# Designing a nanobody against a TusA family protein

A glutamate projects from a helix of the target, one turn from an arginine, placing opposite charges side by side. The target is a sulfurtransferase TusA family protein from Methanosarcinales, and the binder is a nanobody. All structures and binding effects here are computed, and only experiments could confirm them.

Target sequence: METLDSRGRYCPIPLFHTKRKLEDMSSGDVLEVISDDVTAQETIPRWCQMHDHEIVSIEELNGHFKISVRKC

Starting nanobody: QVQLVESGGGLVQVGGSLRLSCVVSGSISSSPSQGWYRQAPGKRREMVADIMSGGIKIYAGSVKGRFTISRDNAKKTSYLQMNNVKPEDTGVYYCRLRDSDVYWGQGTQVTVSS

Predicted starting complex, target first:
């Protein structure tokens, strides 16, 4: 499991970083993405689903989100 | 002043079904995202299902295949159909709407009992 802290970044940067991180990961591994960009909460899960990655969970934290994605 | 009101919560037996509704009042855009989150005691609020602004639906892994999200734009209402419920589904269910801002309902309790 790996963590990407993208807080303080805005669309499209959080998605770009998520994509690059997933490309370097093994199938079955989980990436946790932390973001405070509300737009990324939509674009990251959308992109992941379009590329057959699993959305494990999205947790709302005070002022930010943790999106857990499994590479498939 | 956008307001979200959840309804349909209550007690449901393991393996049973329940349907939650969320009515939106106030001025919103023509294509907001609408979803459902839940929170169990001592846990963080987590996404259950969401209809994104483009209409694509996403589900948390723990509910995929059991829950279905839908909406009726004419009624400004979203629905969460909960099937084959498990004890882990117990919690307060909140509807969420993202338009120019993010709005939350006050929550409705769902309790799964054996």
């Amino acid at each position: 499991m790996e963590t990407l802290d993208s807080r303080g970044r805005y669309c499209p940067i959080p998605l770009f970083h998520t994509k690059r991180k997933l490309e370097d990961m093994s199938s079955g591994d989980v990436l946790e993405v932390i973001s405070d960009d509300v737009t990324a909460q939509e674009t990251i899960p959308r992109w992941c689903q379009m590329h057959d990655h699993e959305i494990v969970s999205i947790e709302e934290l005070n002022g930010h989100f943790k999106i857990s994605v499994r590479k498939c | 002043q956008v307001q979200l009101v959840e309804s349909g919560g209550g007690l449901v037996q393991v393996g049973g079904s329940l349907r939650l509704s969320c009515v939106v009042s106030g001025s919103i855009s023509s294509s907001p995202s609408q979803g459902w989150y839940r929170q169990a005691p001592g846990k963080r609020r987590e996404m259950v299902a969401d209809i994104m602004s483009g209409g694509i639906k996403i589900y948390a892994g723990s509910v995929k295949g059991r829950f279905t999200i839908s909406r009726d734009n004419a009624k400004k209402t979203s629905y969460l159909q909960m099937n084959n419920v498990k004890p882990e589904d117990t919690g307060v269910y909140y509807c969420r709407l993202r338009d120019s801002d993010v709005y939350w309902g006050q929550g409705t309790q769902v309790t799964v009992s054996s």

Numbering runs sequentially along each chain and follows no antibody scheme. The glutamate and arginine are the target's E42 and R46. At the start, the nanobody's CDR2 loop lies against their helix, its CDR3 reaches the target's V38, Q41 and E42, and its framework makes backbone hydrogen bonds to a neighbouring strand.

Every mutation is in the nanobody. Each mutant is made from and compared with the reference, the best design so far.

## Mutant 1

What happens with S to G at position 53, Y to M at 59 and R to E at 96?

Binding is predicted to suffer greatly, and no reliable pose emerges. In the reference, S53 in CDR2 hydrogen-bonds to the target's E42, R96 in CDR3 hydrogen-bonds to the target's Q41, and Y59 in CDR2 is peripheral. Losing the serine hydroxyl or reversing a charge near an acidic surface could each be costly.

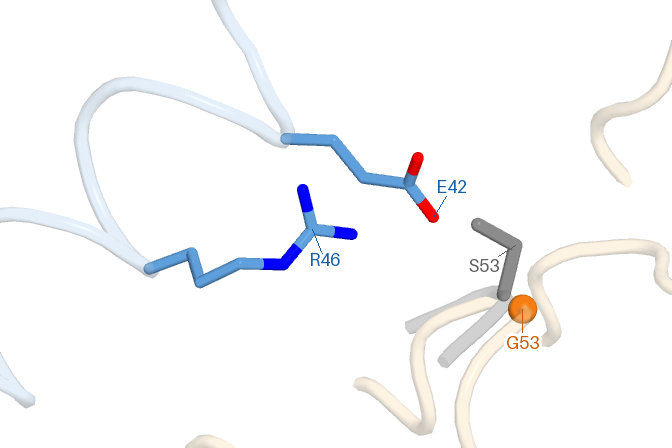
S to G at position 53 near the target's E42 and R46, with the mutant laid onto the earlier pose (old side chain gray, new orange, target blue). Here and below, any dashes link polar atoms that lie close in one sampled model; the text follows the consensus of the predictions, so the two can differ.

## Mutant 2

How does the nanobody fare with I to T at position 58, Y to R at 59 and R to S at 96?

It is far less likely to bind, by the model, which cannot place it with confidence. I58 in CDR2 normally rests on the target's P45, a nonpolar patch that threonine may cover poorly. The arginine that bonds to the target's Q41 is also gone, so the cause remains open.

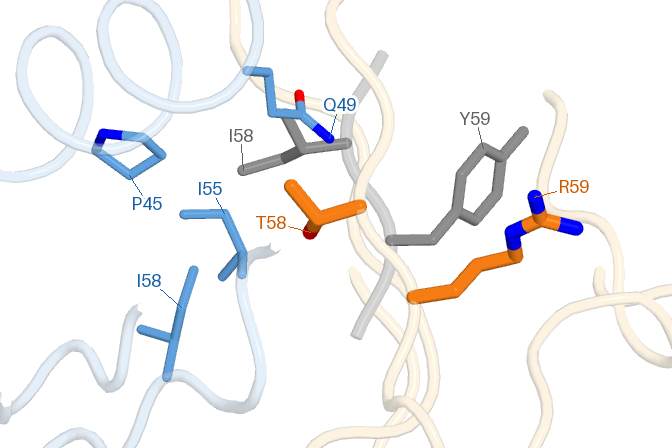
I to T at position 58 and Y to R at 59, with the target's P45, Q49, I55 and I58.

## Mutant 3

What follows from I to Q at position 56 and I to T at 58?

The pair is predicted to impair binding. Position 56 in CDR2 stays loosely engaged. T58 leaves the target's P45, instead hydrogen-bonding to its Q49 and touching its I55. The new polar contact may not repay the loss of hydrophobic surface.

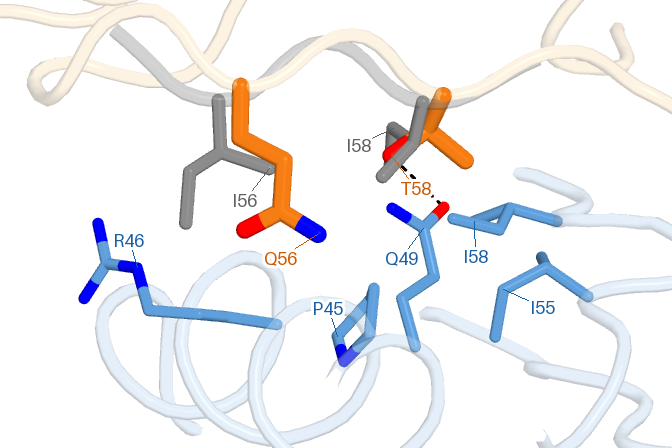
I to Q at position 56 and I to T at 58, with the target's P45, R46, Q49, I55 and I58.

## Mutant 4

What does R to I at position 98 do?

Predicted binding is essentially unchanged. R98 in CDR3 lies against the target's V38, hydrogen-bonds to its T39 and forms a salt bridge with its E42. Isoleucine exchanges these for packing on the target's Q41, while the nanobody's W104 gains a contact and some framework hydrogen bonds lapse. The salt bridge appears dispensable, and the reference stays.

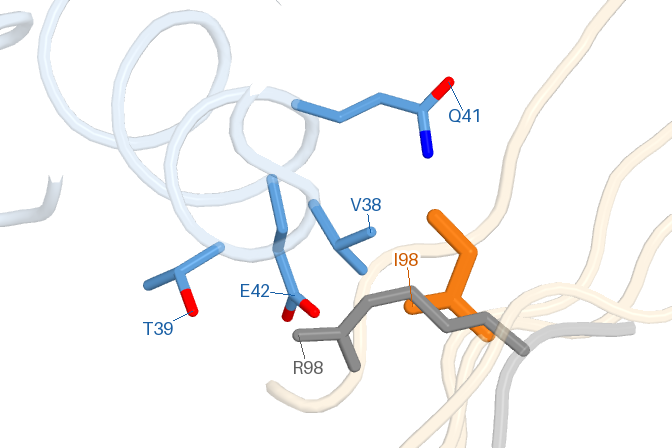
R to I at position 98, with the target's V38, T39, Q41 and E42.

## Mutant 5

What comes of S to Y at position 33, Y to P at 59 and V to I at 102?

By the model, this mutant is less likely to bind. Y33 in CDR1 presses on the target's E42, which serine only grazes. P59 stays marginal, and I102 in CDR3 loses a faint contact with the target's V38. These contacts do not explain the decline, though proline might strain the backbone.

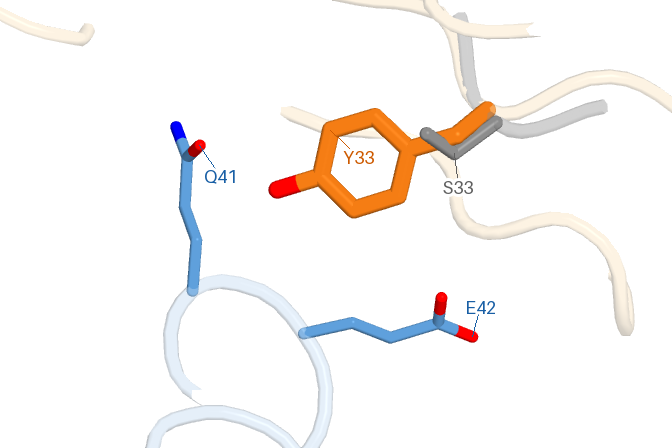
S to Y at position 33, with the target's Q41 and E42.

## Mutant 6

How do M to L at position 52, G to D at 54 and Y to F at 59 affect binding?

They are predicted to improve it greatly, and this mutant becomes the reference. In CDR2, L52 sits against the target's E42 and R46 as methionine does. Where glycine hardly reaches the target's R46, D54 packs against it and forms a salt bridge, despite lying near the like-charged E42. F59 remains peripheral. The salt bridge is a plausible contributor, but no mutation is tested alone.

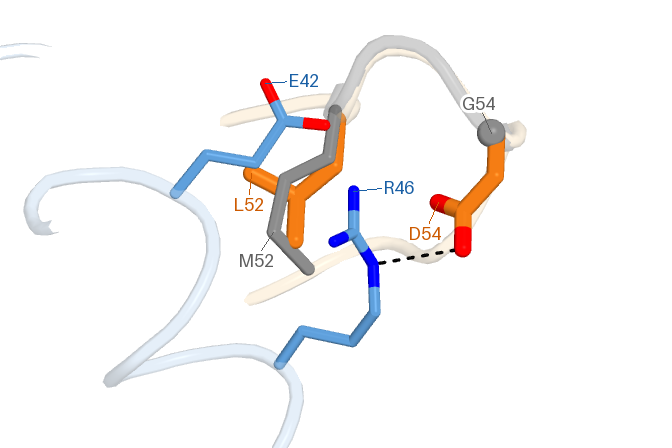
M to L at position 52 and G to D at 54, with the target's E42 and R46.

## Mutant 7

What is the effect of L to I at position 52, D to V at 54 and I to T at 58?

The model finds binding much less likely and offers no dependable pose. Valine cannot form a salt bridge with the target's R46, threonine brings polarity to the contact with its P45, and isoleucine reshapes the side chain beside its E42. Any of these could contribute.

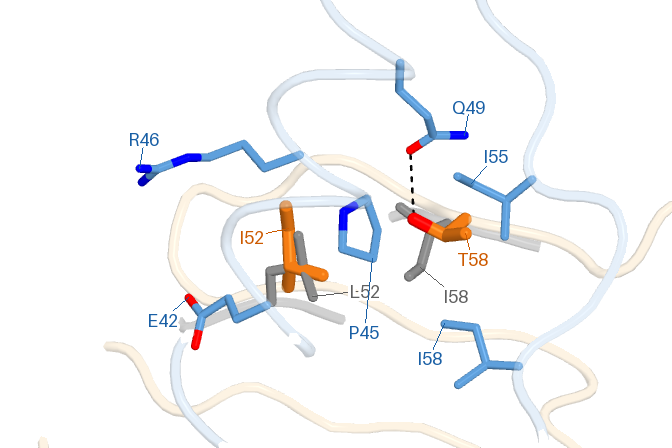
L to I at position 52 and I to T at 58, with the target's E42, P45, R46, Q49, I55 and I58.

## Mutant 8

Where do S to R at position 53 and I to Q at 58 lead?

A large loss of binding is predicted. R53 only brushes the target's E42, despite their opposite charges, and the serine's hydrogen bonds disappear. Q58 keeps contact with the target's P45 and bonds to its backbone. A small, well-placed hydroxyl may suit E42 better than a long cation, although position 58 could share the blame.

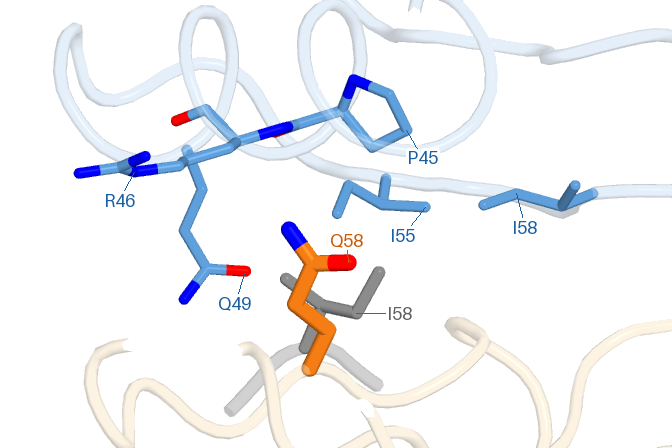
I to Q at position 58, with the target's P45, R46, Q49, I55 and I58.

## Mutant 9

What about L to K at position 52 on its own?

This mutation is predicted to impair binding severely. Lysine gains a salt bridge with the target's E42 but gives up leucine's packing on its R46. The nanobody's D54 stops packing there too, and its D50 ends up near the target's like-charged E42. A neutral side chain probably fits better between opposite charges.

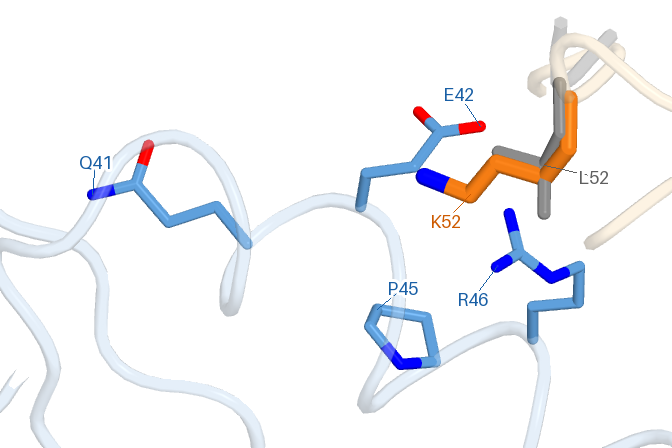
L to K at position 52, with the target's Q41, E42, P45 and R46.

## Mutant 10

How does the model judge S to A at position 33, L to I at 52 and F to G at 59?

It rates the mutant less likely to bind. A33 loses a weak contact with the target's E42, I52 retains leucine's partners, and G59 still skims the target's I55. The contacts offer little explanation, but removing a ring could loosen the nanobody's own structure.

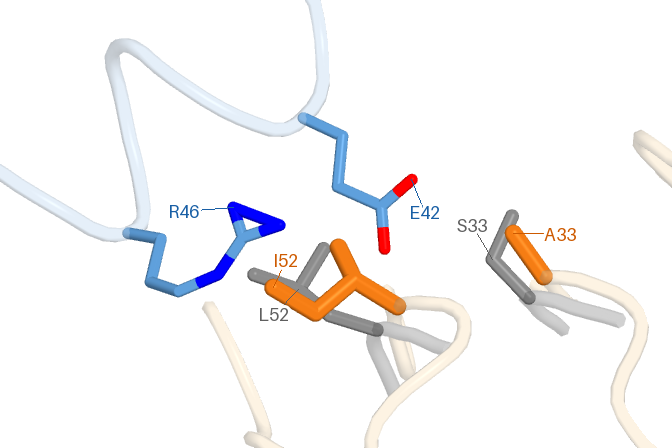
S to A at position 33 and L to I at 52, with the target's E42 and R46.

## Mutant 11

What results from I to F at position 56?

Phenylalanine is predicted to improve binding and is carried into the reference. Isoleucine here packs only on the target's R46, whereas the ring also covers its Q49 and M50. The nanobody's I58 extends its contacts to the target's Q49 and I55. Broader packing along the helix seems to outweigh the loss of some framework backbone bonds.

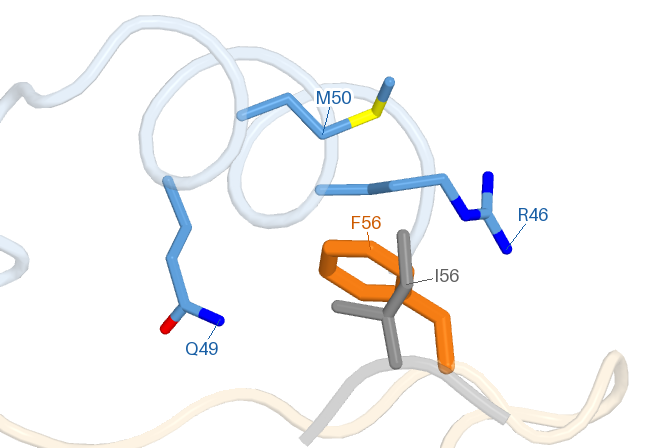
I to F at position 56, with the target's R46, Q49 and M50.

## Mutant 12

How do L to W at position 52, D to Y at 54 and F to I at 59 play out?

Binding becomes far less likely, by the model, with no trustworthy pose. Large rings may crowd the target's E42 and R46, and tyrosine cannot replace the aspartate's salt bridge. F59 in the reference now bonds to the target's Q49 through its backbone, which isoleucine could in principle also do.

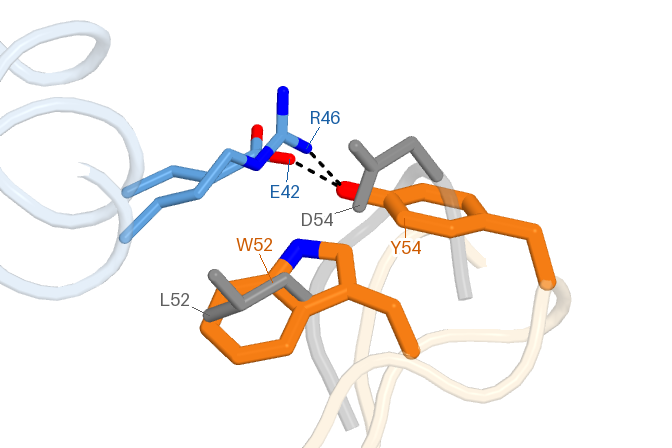
L to W at position 52 and D to Y at 54, with the target's E42 and R46.

## Mutant 13

What changes with S to P at position 53, F to W at 56 and I to V at 58?

Together they are predicted to impair binding sharply. P53 touches the target's E42 but has neither a hydroxyl nor a backbone NH to donate to it. W56 loses the target's Q49, and the shorter V58 reaches only its P45. All three positions give something up, so none can be singled out.

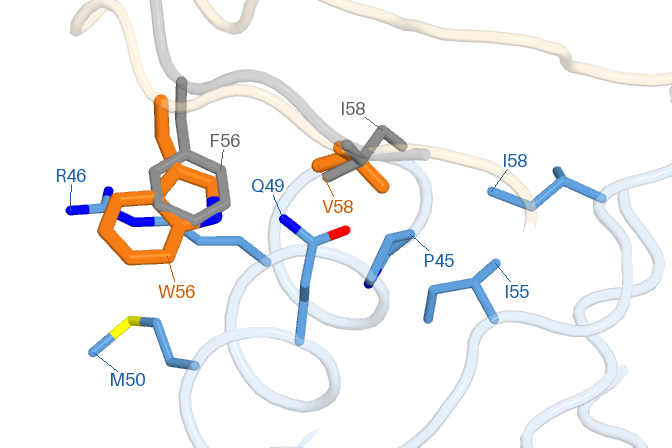
F to W at position 56 and I to V at 58, with the target's P45, R46, Q49, M50, I55 and I58.

## Mutant 14

How does binding respond to F to E at position 56 and I to M at 58?

The prediction is a steep decline. E56 loses the ring's packing and makes no salt bridge with the target's R46. M58 keeps the target's P45 and I55 but not its Q49, which also loses its bond to the nanobody's F59. This stretch of helix seems to reward surface coverage more than added charge.

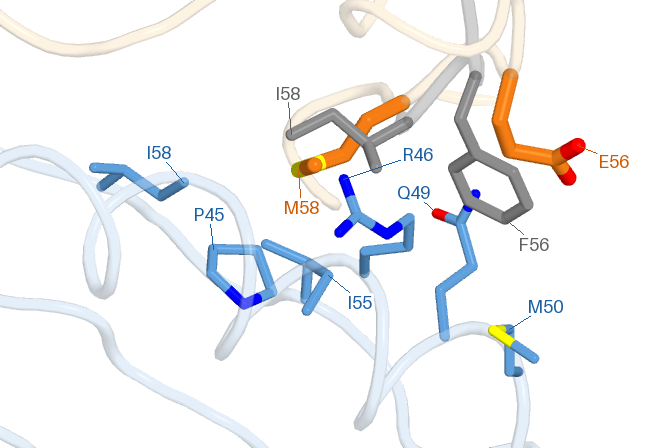
F to E at position 56 and I to M at 58, with the target's P45, R46, Q49, M50, I55 and I58.

## Mutant 15

What do L to R at position 52 and R to K at 96 bring?

The mutant is much less likely to bind, by the model. K96 preserves the salt bridge that R96 now makes with the target's E60. R52 pairs with the target's E42 and bonds to the backbone of its Q41, but leucine's packing vanishes, as do the hydrogen bonds from the nanobody's S53. The lysine result makes position 52 the likelier cause.

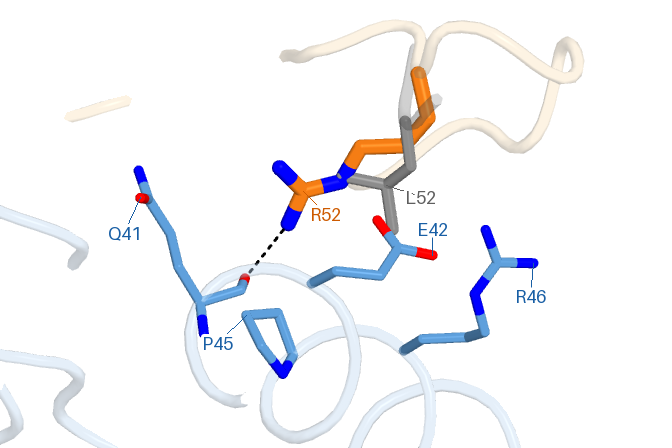
L to R at position 52, with the target's Q41, E42, P45 and R46.

## Mutant 16

What difference does L to Y at position 52 make?

Tyrosine is predicted to impair binding. It keeps the packing on the target's E42 and R46 and adds a hydrogen bond to that glutamate's backbone. However, the nanobody's S53 lets go of E42 while its S33 bonds there instead, suggesting that the ring disturbs the loop's fit.

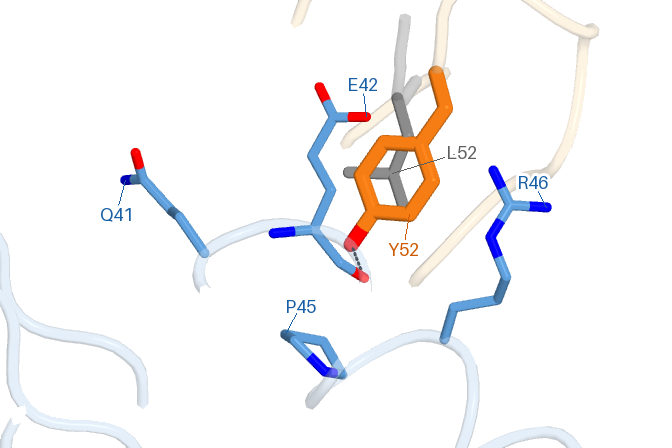
L to Y at position 52, with the target's Q41, E42, P45 and R46.

## Mutant 17

What happens with L to P at position 52?

Predicted binding falls heavily. Proline touches the target's E42 but no longer its R46, and the nanobody's S53 again loses its hydrogen bonds. Regained framework bonds do not compensate. The short, rigid residue may distort CDR2.

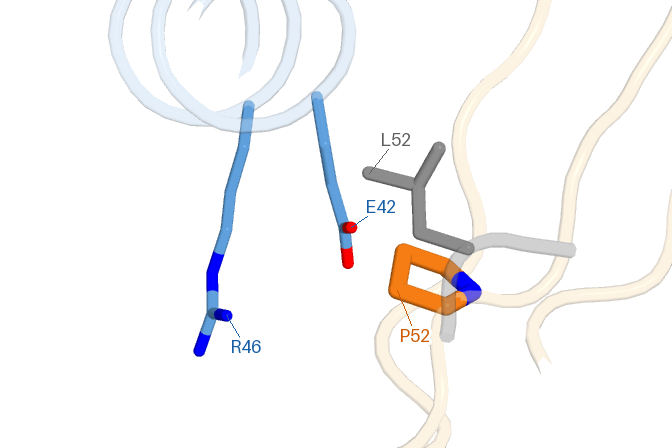
L to P at position 52, with the target's E42 and R46.

## Mutant 18

What follows from Q to I at position 34 and K to N at 57?

They are predicted to improve binding, giving a new reference. Position 34 in CDR1 has no lasting target contact before or after, and N57 in CDR2 keeps lysine's backbone bond to the target's Q49. The nanobody's E46 newly touches the target's S57. The contacts leave the gain largely unexplained, and neither mutation can be credited separately.

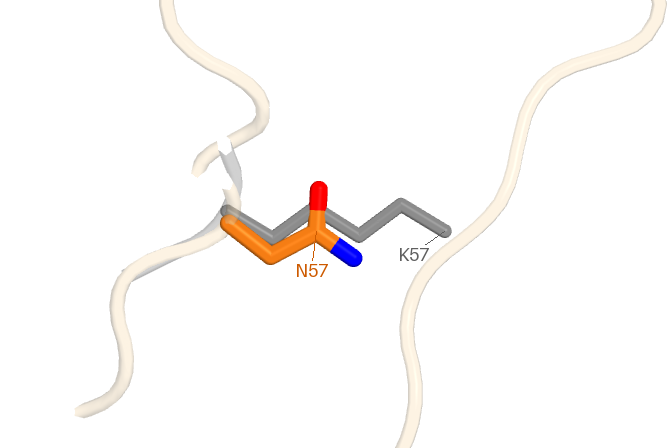
K to N at position 57, with no target residue close enough to be drawn.

## What this target wants from a binder

Mutant 18 is the best design overall, with a confidently modelled interface and much better predicted binding than the start. It carries I34, L52, D54, F56, N57 and F59.

Final nanobody: QVQLVESGGGLVQVGGSLRLSCVVSGSISSSPSIGWYRQAPGKRREMVADILSDGFNIFAGSVKGRFTISRDNAKKTSYLQMNNVKPEDTGVYYCRLRDSDVYWGQGTQVTVSS

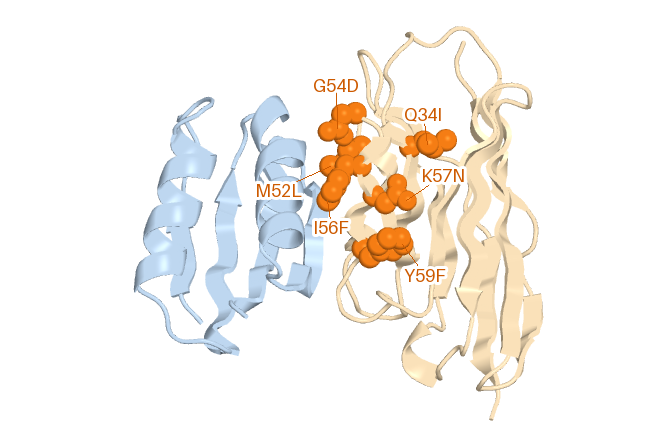
The whole final complex, with the target pale blue, the nanobody pale orange and side chains that differ from the start as orange spheres.

The predictions favor a CDR2 fitted closely to the target's helix. They point to a neutral, medium-sized side chain such as leucine at position 52, lying against the target's E42 and R46, and to phenylalanine at 56, covering its R46, Q49 and M50. They also favor serine at 53 to bond with the target's E42, aspartate at 54 to pair with its R46, and isoleucine at 58 on its P45, Q49 and I55, although these three are tested only in combinations.

Backbone bonds support this core, from the nanobody's positions 57 and 59 to the target's Q49 and from the nanobody's M47 and G61 to the neighbouring strand. In CDR3, R96 pairs with the target's E60, while position 98 tolerates isoleucine.

The predictions disfavor positive charge, proline or a bulky ring at position 52 and, less certainly, polar side chains at 56 and 58. A new salt bridge or hydrogen bond is best avoided when it costs the existing packing or the grip of the nanobody's S53 on the target's E42.